Q: How can a small protein hold on to a surface that mixes an exposed strand edge, greasy side chains and charged arginines? That is the problem posed by small nuclear ribonucleoprotein Sm D2.

The target sequence: MSLLNKPKSEMTPEELQKREEEEFNTGPLSVLTQSVKNNTQVLINCRNNKKLLGRVKAFDRHCNMVLENVKEMWTEVPKSGKGKKKSKPVNKDRYISKMFLRRDSVIMVLRNPLIAGK

The starting 75-residue minibinder: QPTVTFDLSPNITEEQLDRIERRIKRIIERAGGESIKFIFKIGGQQYELLVFAPPDEEVVKQIQEIIKDIIRENQ

This is the structural model for those sequences.
């Protein structure tokens, strides 16, 4: 059992800080914590159909993030003036040295050395 | 917030990961405040996936089945 089972209204400021640390280390957000601690990349899928490969520099308890050394990736289907012709998707990317990412833009975060290293 | 662990077949491709992502996106229409962590192993490699979704039993099951179905297709 942990501070996660104690009502927040009964906690001192010190206990509240320790509870937050426990949540970040043992809960689902440990995926982000590990990126910060180990300077490792994560792959983030966003609601605007873009993928971000980068390091998490910081995040808050609401999962808003500051990312560094980001490769932003997406696909586009070229529009042709010829109309009915089939168009194949084209992969696009760009580099972003530092960015703020809001929680509500994020679908999922994948951590794996093999995927993150590509 | 829950952590879900399961084992899978020995490999996964980038195409399979893209399909997993697209199907999960269809289930999760809005960003919520809740999250689920999935841990799965493929060919001795461990993957950790954070999904921003409510952790109710049906959502967890749907995501697990999506991952299993897509990875099993190439068995």
């Amino acid at each position: 059992m942990s501070l996660l089972n104690k009502p927040k209204s009964e906690m001192t400021p010190e206990e509240l800080q320790k509870r937050e640390e426990e949540e970040f280390n043992t809960g689902p957000l440990s995926v982000l914590t590990q990126s910060v601690k180990n300077n490792t990349q994560v792959l983030i899928n966003c609601r605007n159909n873009k993928k971000l490969l980068g390091r998490v520099k910081a995040f808050d308890r609401h999962c808003n993030m500051v990312l560094e050394n980001v490769k932003e990736m997406w696909t586009e289907v070229p529009k042709s003036g010829k109309g009915k012709k089939k168009s194949k998707p084209v992969n696009k990317d760009r580099y972003i040295s530092k960015m703020f990412l809001r929680r509500d833009s994020v679908i999922m975060v994948l951590r794996n050395p093999l995927i993150a290293g590509k | 917030q829950p952590t879900v662990t399961f084992d899978l077949s020995p490999n996964i491709t980038e195409e399979q990961l893209d399909r997993i992502e697209r199907r999960i996106k269809r289930i999760i229409e809005r960003a919520g405040g809740e999250s689920i962590k999935f841990i799965f192993k493929i060919g001795g490699q461990q993957y950790e996936l954070l999904v921003f979704a409510p952790p109710d039993e049906e959502v967890v099951k749907q995501i697990q089945e999506i991952i299993k179905d897509i990875i099993r297709e190439n068995q």

A: It needs hydrogen-bond partners for the backbone and a close fit to the side chains. At the start, the binder's third strand pairs with the target's strand from Ile107 to Arg111, with the binder's first helix alongside. All structures and outcomes here are computed predictions, untested by experiment.

Q: In that third strand, Tyr47 touches target Leu110 and Asn112. Leu50 fits among target Pro28, Leu29, Val31, Leu32 and Val109, pairing with the Val109 backbone. Hypothetically, would Y47H+L50V make binding worse or better?

A: Worse, by prediction, so the starting design remains the current lead. No reliable complex emerges. Valine may be too short for that hydrophobic cluster, though His47 could share the blame.

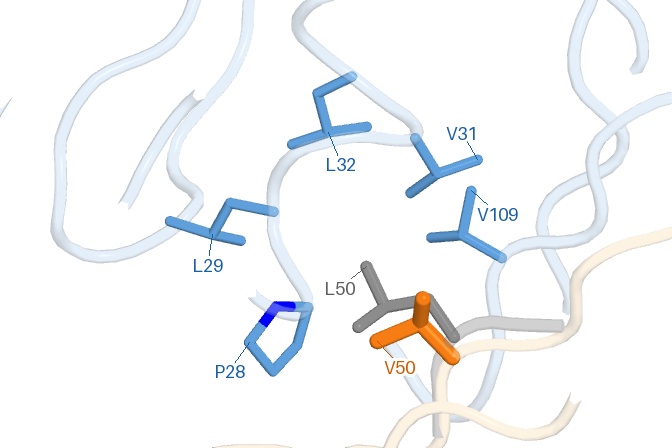
L50V beside target Pro28, Leu29, Val31, Leu32 and Val109, with the old side chain gray, the new one orange and target residues blue. In every panel, a dashed line is a polar contact in that particular model; the text goes by what most predictions agree on, which may be fewer bonds.

Q: Phe52, in the loop after that strand, touches target Cys63, Arg103 and Val106 and pairs with the Ile107 backbone. Predict the consequence of F52W for target engagement.

A: Probably much stronger engagement, and this design becomes the current lead. Trp52 loses the backbone bond but keeps the other contacts and reaches target Val109. The larger ring may fill the pocket better in this arrangement.

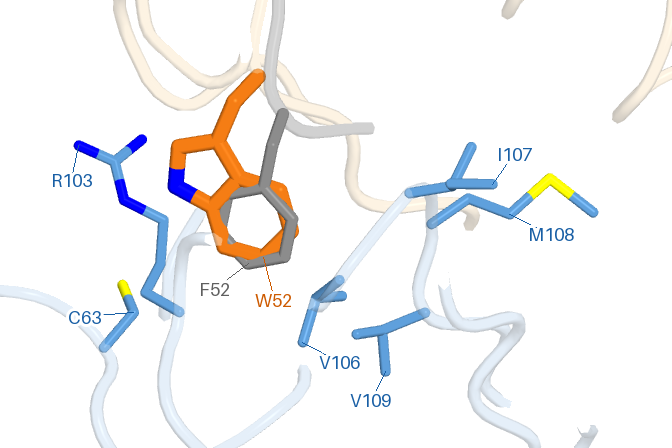
F52W with target Cys63, Arg103, Val106 and Val109.

Q: Arg30, in the first helix, grazes target Arg47. Glu48, in the third strand, rests against target Arg111 and pairs with its backbone. Does R30E+E48F improve binding?

A: No, predicted binding is far worse, with no dependable placement. Removing an acid beside target Arg111 is a plausible cause, but the two mutations cannot be separated.

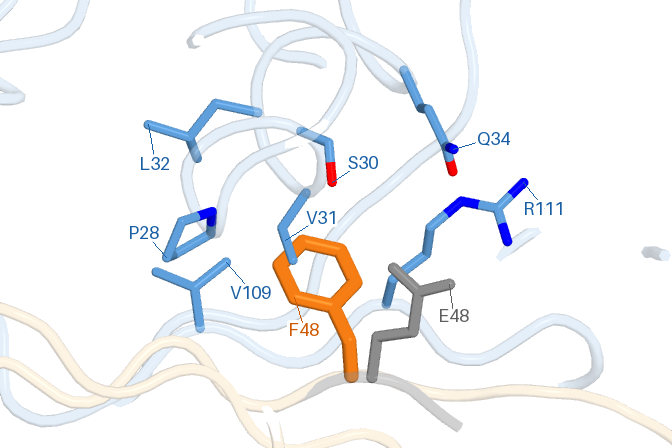
E48F laid onto the earlier design's pose, near target Val31, Gln34 and Arg111.

Q: Ile66, in the second helix, has no lasting target contact. Could I66Y weaken the interaction?

A: Yes, it likely weakens it greatly. Tyr66 makes no lasting contact either, and the first helix loses contacts with target Asn45, Ile107 and Leu110. The bulky ring may disturb the binder's own packing.

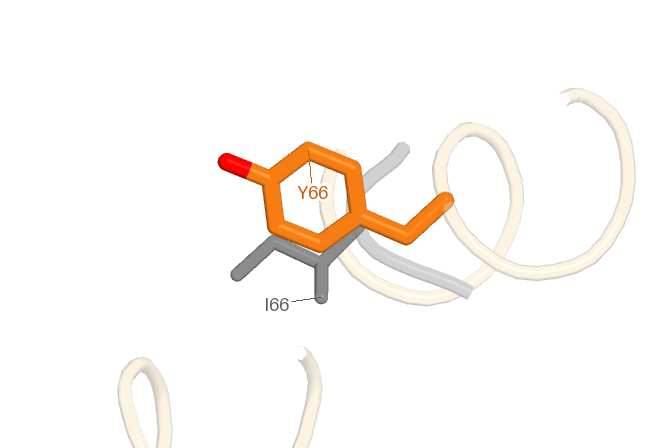
I66Y, with no target residue close enough to draw.

Q: In the first helix, Ile20 brushes target Met108 and Glu29 brushes target Arg47. Would I20V+E29D be expected to make binding worse or better?

A: Better, and both mutations join Trp52 in the current lead. Val20 settles against target Met108, while Asp29 has no stable contact. Binder Val4 and Leu8 gain target Leu53, and Leu8 also reaches Leu43. Shorter side chains may allow closer seating, but neither mutation can be credited alone.

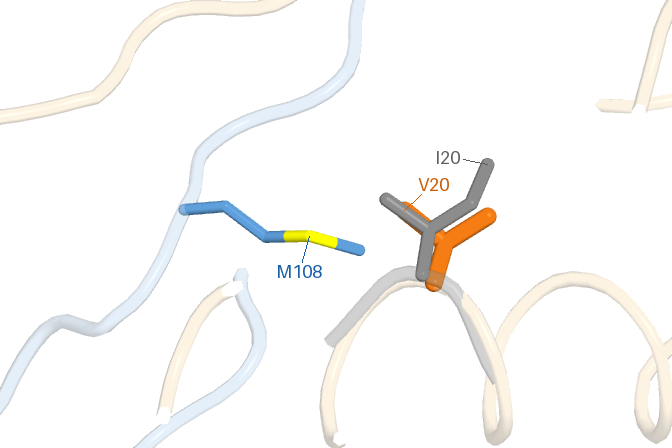
I20V beside target Met108.

Q: Val51, in the third strand, lightly touches target Ile107 and Met108, while Glu58, in the second helix, has no persistent contact. What does V51T+E58A do to engagement?

A: Probably much weaker engagement. Thr51 hydrogen-bonds to the target's Ile107 backbone and touches Met108, and Ala58 stays clear. The Val4 and Leu8 contacts disappear, so one new bond may not repay losses elsewhere. Which mutation is responsible is unclear.

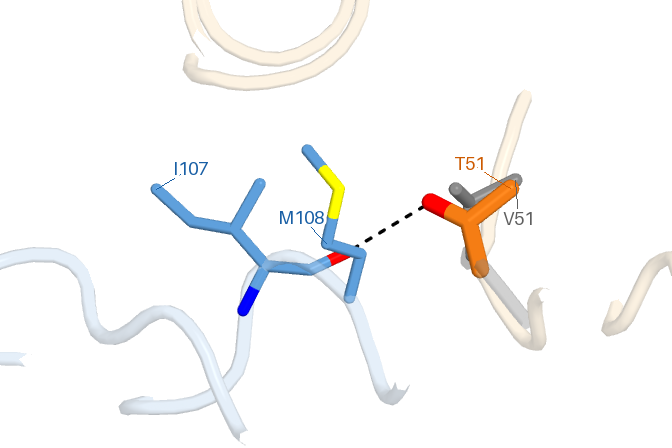
V51T with target Ile107 and Met108.

Q: Loop residue Pro55 makes no regular target contact. Does P55D improve binding?

A: No, predicted binding stays about the same, and the current lead stands. Asp55 also stays off the target, which may explain the tolerance.

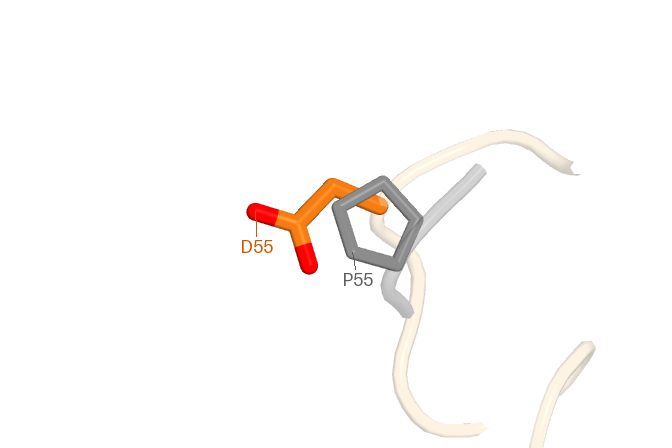
P55D, with no target residue within drawing range.

Q: Asp7, in the first strand, grazes target Ile115. Could D7E weaken the interaction?

A: Yes, a large weakening is likely. Glu7 holds no contact, the binder repositions, and Val4 and Leu8 leave the target. The contacts do not explain why one extra methylene matters so much.

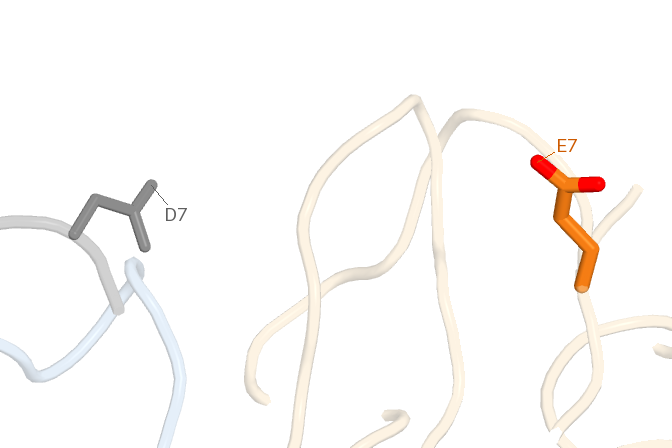
D7E, with the old binder laid onto the new pose and no target residue near enough to draw.

Q: Trp52 touches target Cys63, Arg103, Val106 and Val109, and Ile66 has no lasting contact. Hypothetically, is W52F+I66Y worse or better for binding?

A: Far worse, by prediction, with no trustworthy complex. Tyr66 is already unfavorable alone, and the smaller ring at 52 may add to the cost.

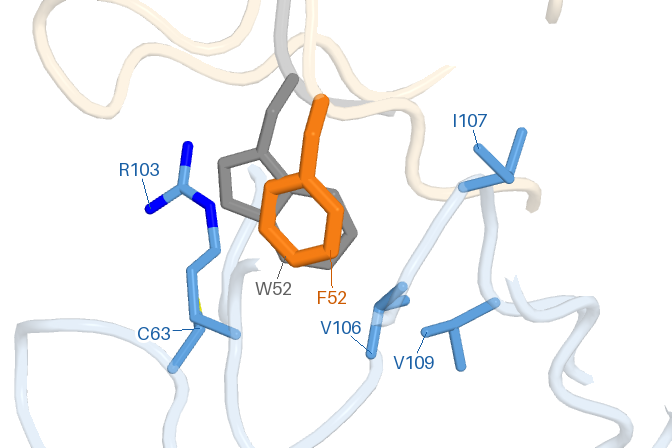
W52F near target Cys63, Arg103, Val106 and Val109.

Q: Predict the consequence of W52F alone, replacing the ring in that same pocket.

A: Probably much weaker engagement. Phe52 regains the backbone bond to target Ile107 but loses Val109, and the Val4 and Leu8 contacts go. With the rest unchanged, the pocket seems to favor tryptophan's reach.

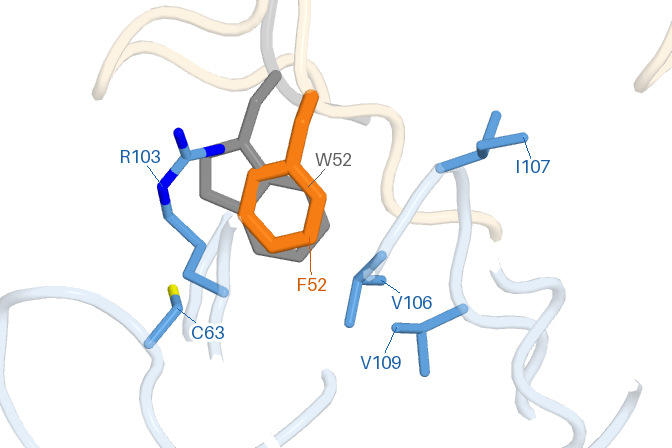
W52F with target Cys63, Arg103, Val106, Ile107 and Val109.

Q: Ile63, in the second helix, has no consistent target contact. Does pairing it with the pocket mutation, as W52F+I63L, improve binding?

A: No, predicted binding stays about the same, so neither is kept. Phe52 touches target Cys63, Arg103 and Val106, and the first helix gains contacts with target Ile107, Met108 and Leu110. Since W52F alone fares badly, Leu63 apparently compensates without touching the target, perhaps by adjusting how the helices pack.

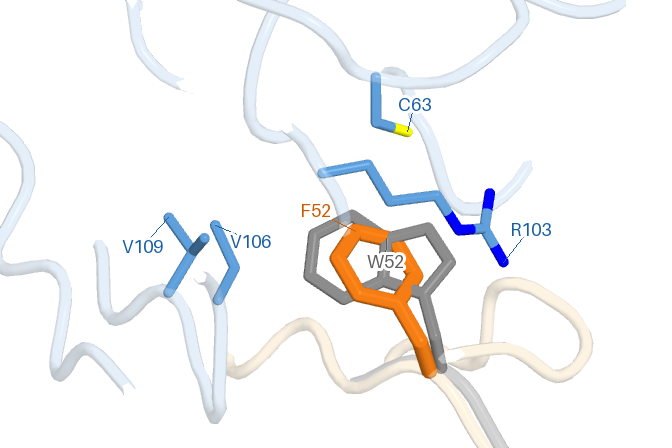
W52F beside target Cys63, Arg103, Val106 and Val109.

Q: Pro2, near the binder's tip, brushes target Tyr95. Glu48 forms a backbone bond and a salt bridge with target Arg111. Could P2A+E48D weaken the interaction?

A: Yes, it likely weakens it sharply. Asp48 keeps both links, but Ala2 has no firm contact, and the binder moves, releasing Val4 and Leu8. Either the shorter acid or the lost proline rigidity could be responsible.

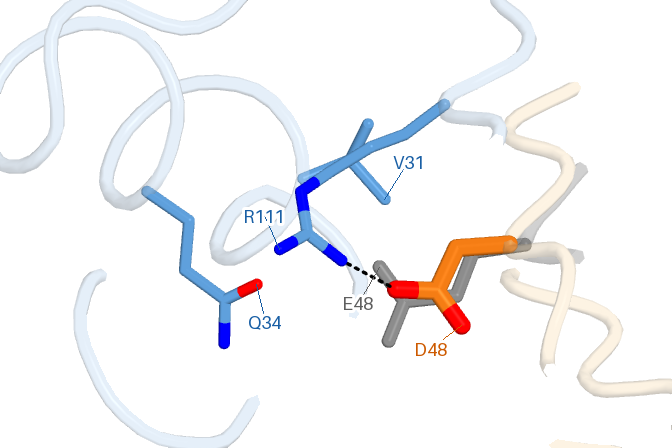
E48D with target Val31, Gln34 and Arg111.

Q: Loop residue Pro10 rests on target Ile115, and Leu49, in the third strand, on target Met108 and Leu110. Would P10A+L49E make binding worse or better?

A: Far worse, by prediction, and no credible complex forms. A charge against two greasy side chains is probably costly, although Ala10 may contribute.

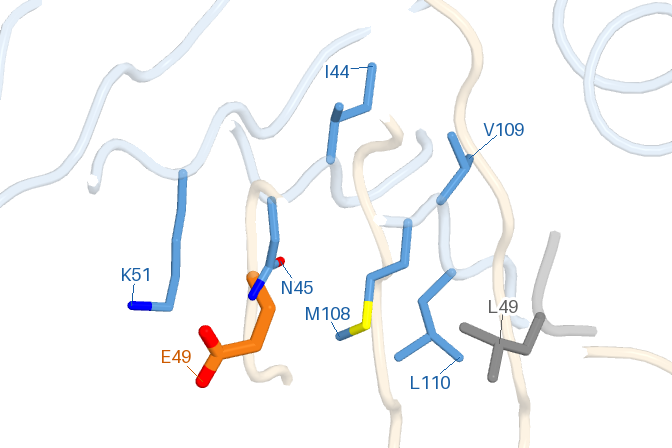
L49E laid onto the earlier design's pose, near target Asn45, Lys51, Met108 and Leu110.

Q: Val59, in the second helix, has no settled target contact. What does V59F do to engagement?

A: Probably weaker engagement. Phe59 stays off the target too, yet the binder shifts, trading the Val4 and Leu8 contacts for new ones along the first helix. Crowding within the binder is a possible reason.

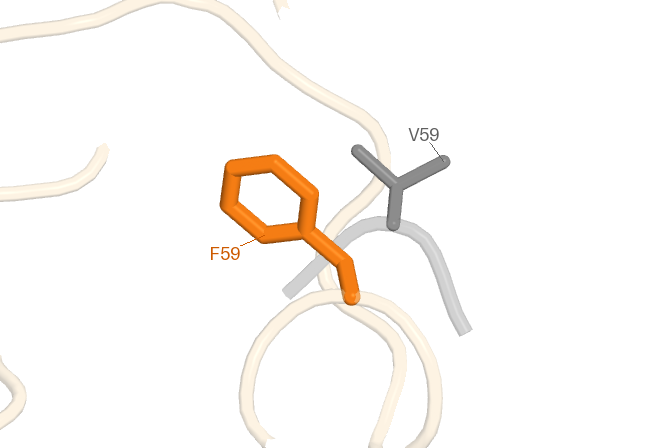
V59F, with no target residue close enough to show.

Q: Ile36, in the second strand, grazes target Pro28, and Trp52 occupies the pocket by target Cys63. Does I36V+W52F improve binding?

A: No, predicted binding is far worse. Val36 still only grazes Pro28, and the losses resemble those of W52F alone, so the valine seems to offer no compensation.

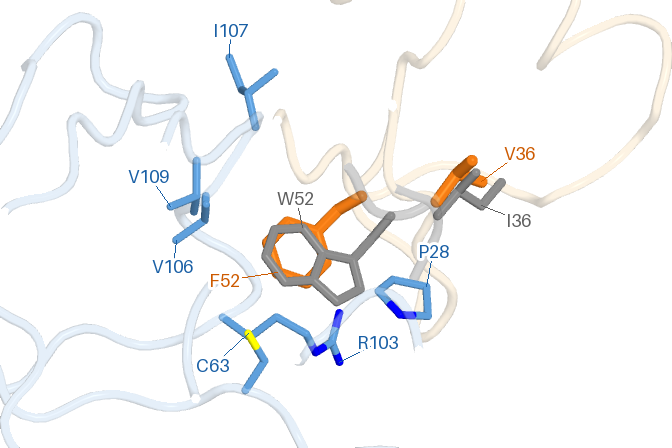
I36V+W52F with target Pro28, Cys63, Arg103, Val106 and Val109.

Q: Val51 brushes target Ile107 and Met108, next to Trp52 in its pocket. Could V51T+W52F weaken the interaction?

A: Unlikely; it should strengthen it, and this design becomes the current lead. Thr51 hydrogen-bonds to the target's Ile107 backbone, while Phe52 touches Cys63, Arg103 and Val106. The binder reseats: Val4 and Leu8 let go, Gly33, Ser35 and Gln45 gain contacts, and the second helix lies against the target.

Comparison with W52F alone credits Thr51, whose hydroxyl may secure the strand pairing. Its poor showing in V51T+E58A could reflect the neighboring tryptophan or the missing Glu58, which here forms a salt bridge with target Arg47.

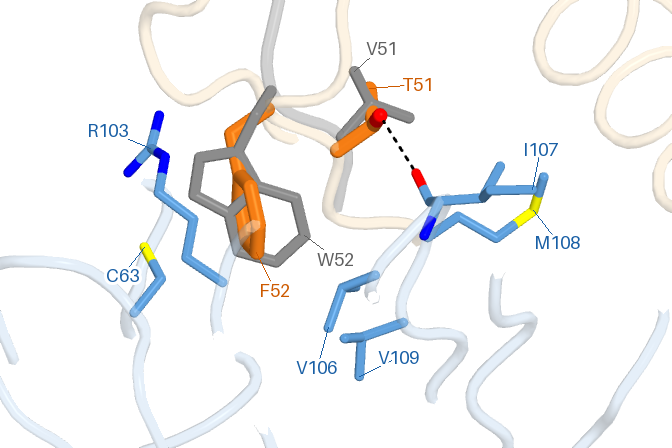
V51T+W52F with target Cys63, Arg103, Val106, Ile107 and Met108.

Q: Lys37, in the second strand, lies against target Pro28 and Val31 and hydrogen-bonds to Ser30. Hypothetically, would K37S make binding worse or better?

A: Far worse, by prediction. Ser37 retains only Pro28, and the binder moves, losing its contacts with target Pro113. Serine probably lacks the length to offer both a nonpolar stem and a bonding tip.

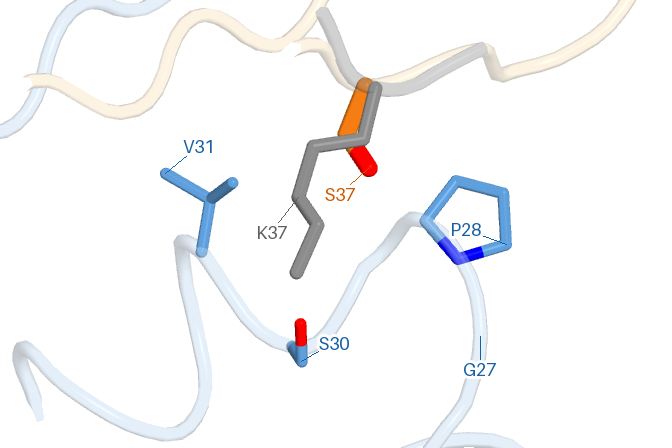
K37S with target Pro28, Ser30 and Val31.

Q: Gln1, at the binder's tip, skims target Glu23, Gly27 and Pro28, and Thr51 bonds to the target's Ile107 backbone. Predict the consequence of Q1V+T51L.

A: Probably much weaker engagement. Val1 has no lasting contact, and Leu51 touches target Met108 but cannot supply the hydroxyl bond. Binder Asp56 also loses its salt bridge to target Arg47. The missing hydroxyl is a plausible cause, though not isolated.

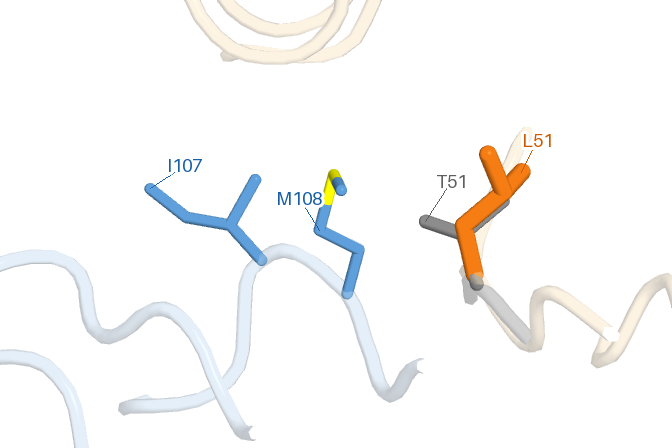
T51L with target Ile107 and Met108.

Q: Glu48 pairs with the target's Arg111 backbone, and Leu49 touches target Met108. Does E48D+L49F improve binding?

A: No, predicted binding is far worse. Asp48 adds a salt bridge to Arg111 and Phe49 reaches target Leu110, but binder Ile66 loses Leu110 and Gln45 loses target Pro113. The ring may crowd out the second helix, though Asp48 is also suspect.

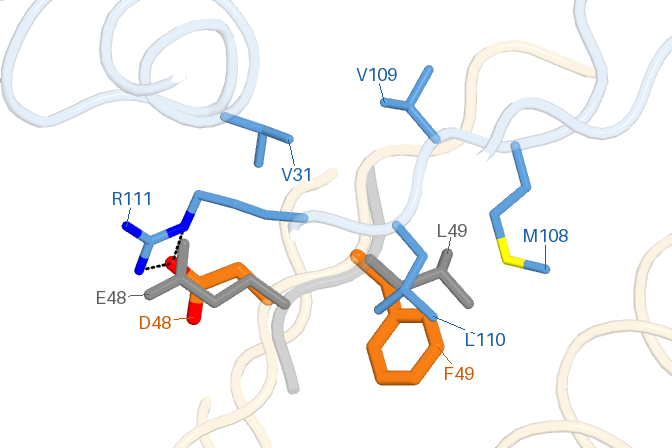
E48D+L49F with target Val31, Met108, Leu110 and Arg111.

Q: Which design is best overall?

A: The one carrying I20V+E29D+V51T, with position 52 back to phenylalanine. Its modelled interface is confident, and its predicted binding is far better than at the start.

Its sequence: QPTVTFDLSPNITEEQLDRVERRIKRIIDRAGGESIKFIFKIGGQQYELLTFAPPDEEVVKQIQEIIKDIIRENQ

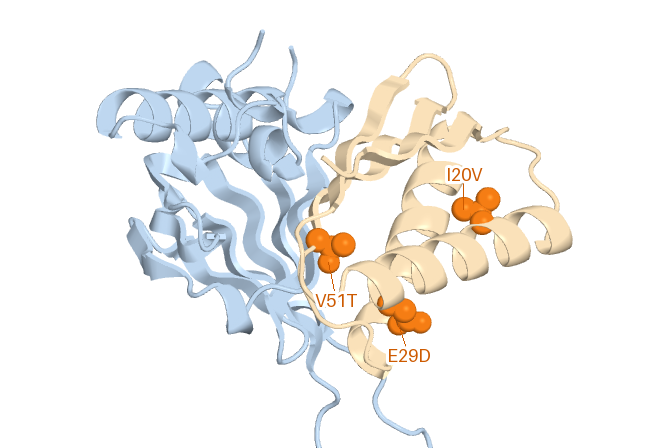
The whole final complex, with the target pale blue, the binder pale orange and side chains that differ from the start as orange spheres.

Q: What does this target want from a binder?

A: The predictions favor a strand paired with target Ile107 to Arg111. Along it, they favor glutamate at binder position 48, leucine at 49 against target Met108, and leucine at 50 in the cluster around target Pro28 and Val109, although mutations there always come in pairs. Position 52 suits an aromatic ring, chosen with its surroundings: tryptophan does well beside Val51, while the best design combines phenylalanine with Thr51's hydroxyl.

Around that strand, the predictions favor a long lysine at 37 for target Ser30 and Val31. The best design also sets Asp56 and Glu58 against target Arg47, and aliphatic Val59, Ile63 and Ile66 over target Ile107, Met108 and Leu110. They disfavor shortening Lys37, lengthening Asp7 and, in the arrangements tried, aromatic bulk at 59 or 66. A charge at 49 is suspect too, and a new local contact is no guarantee when the rest of the interface gives way.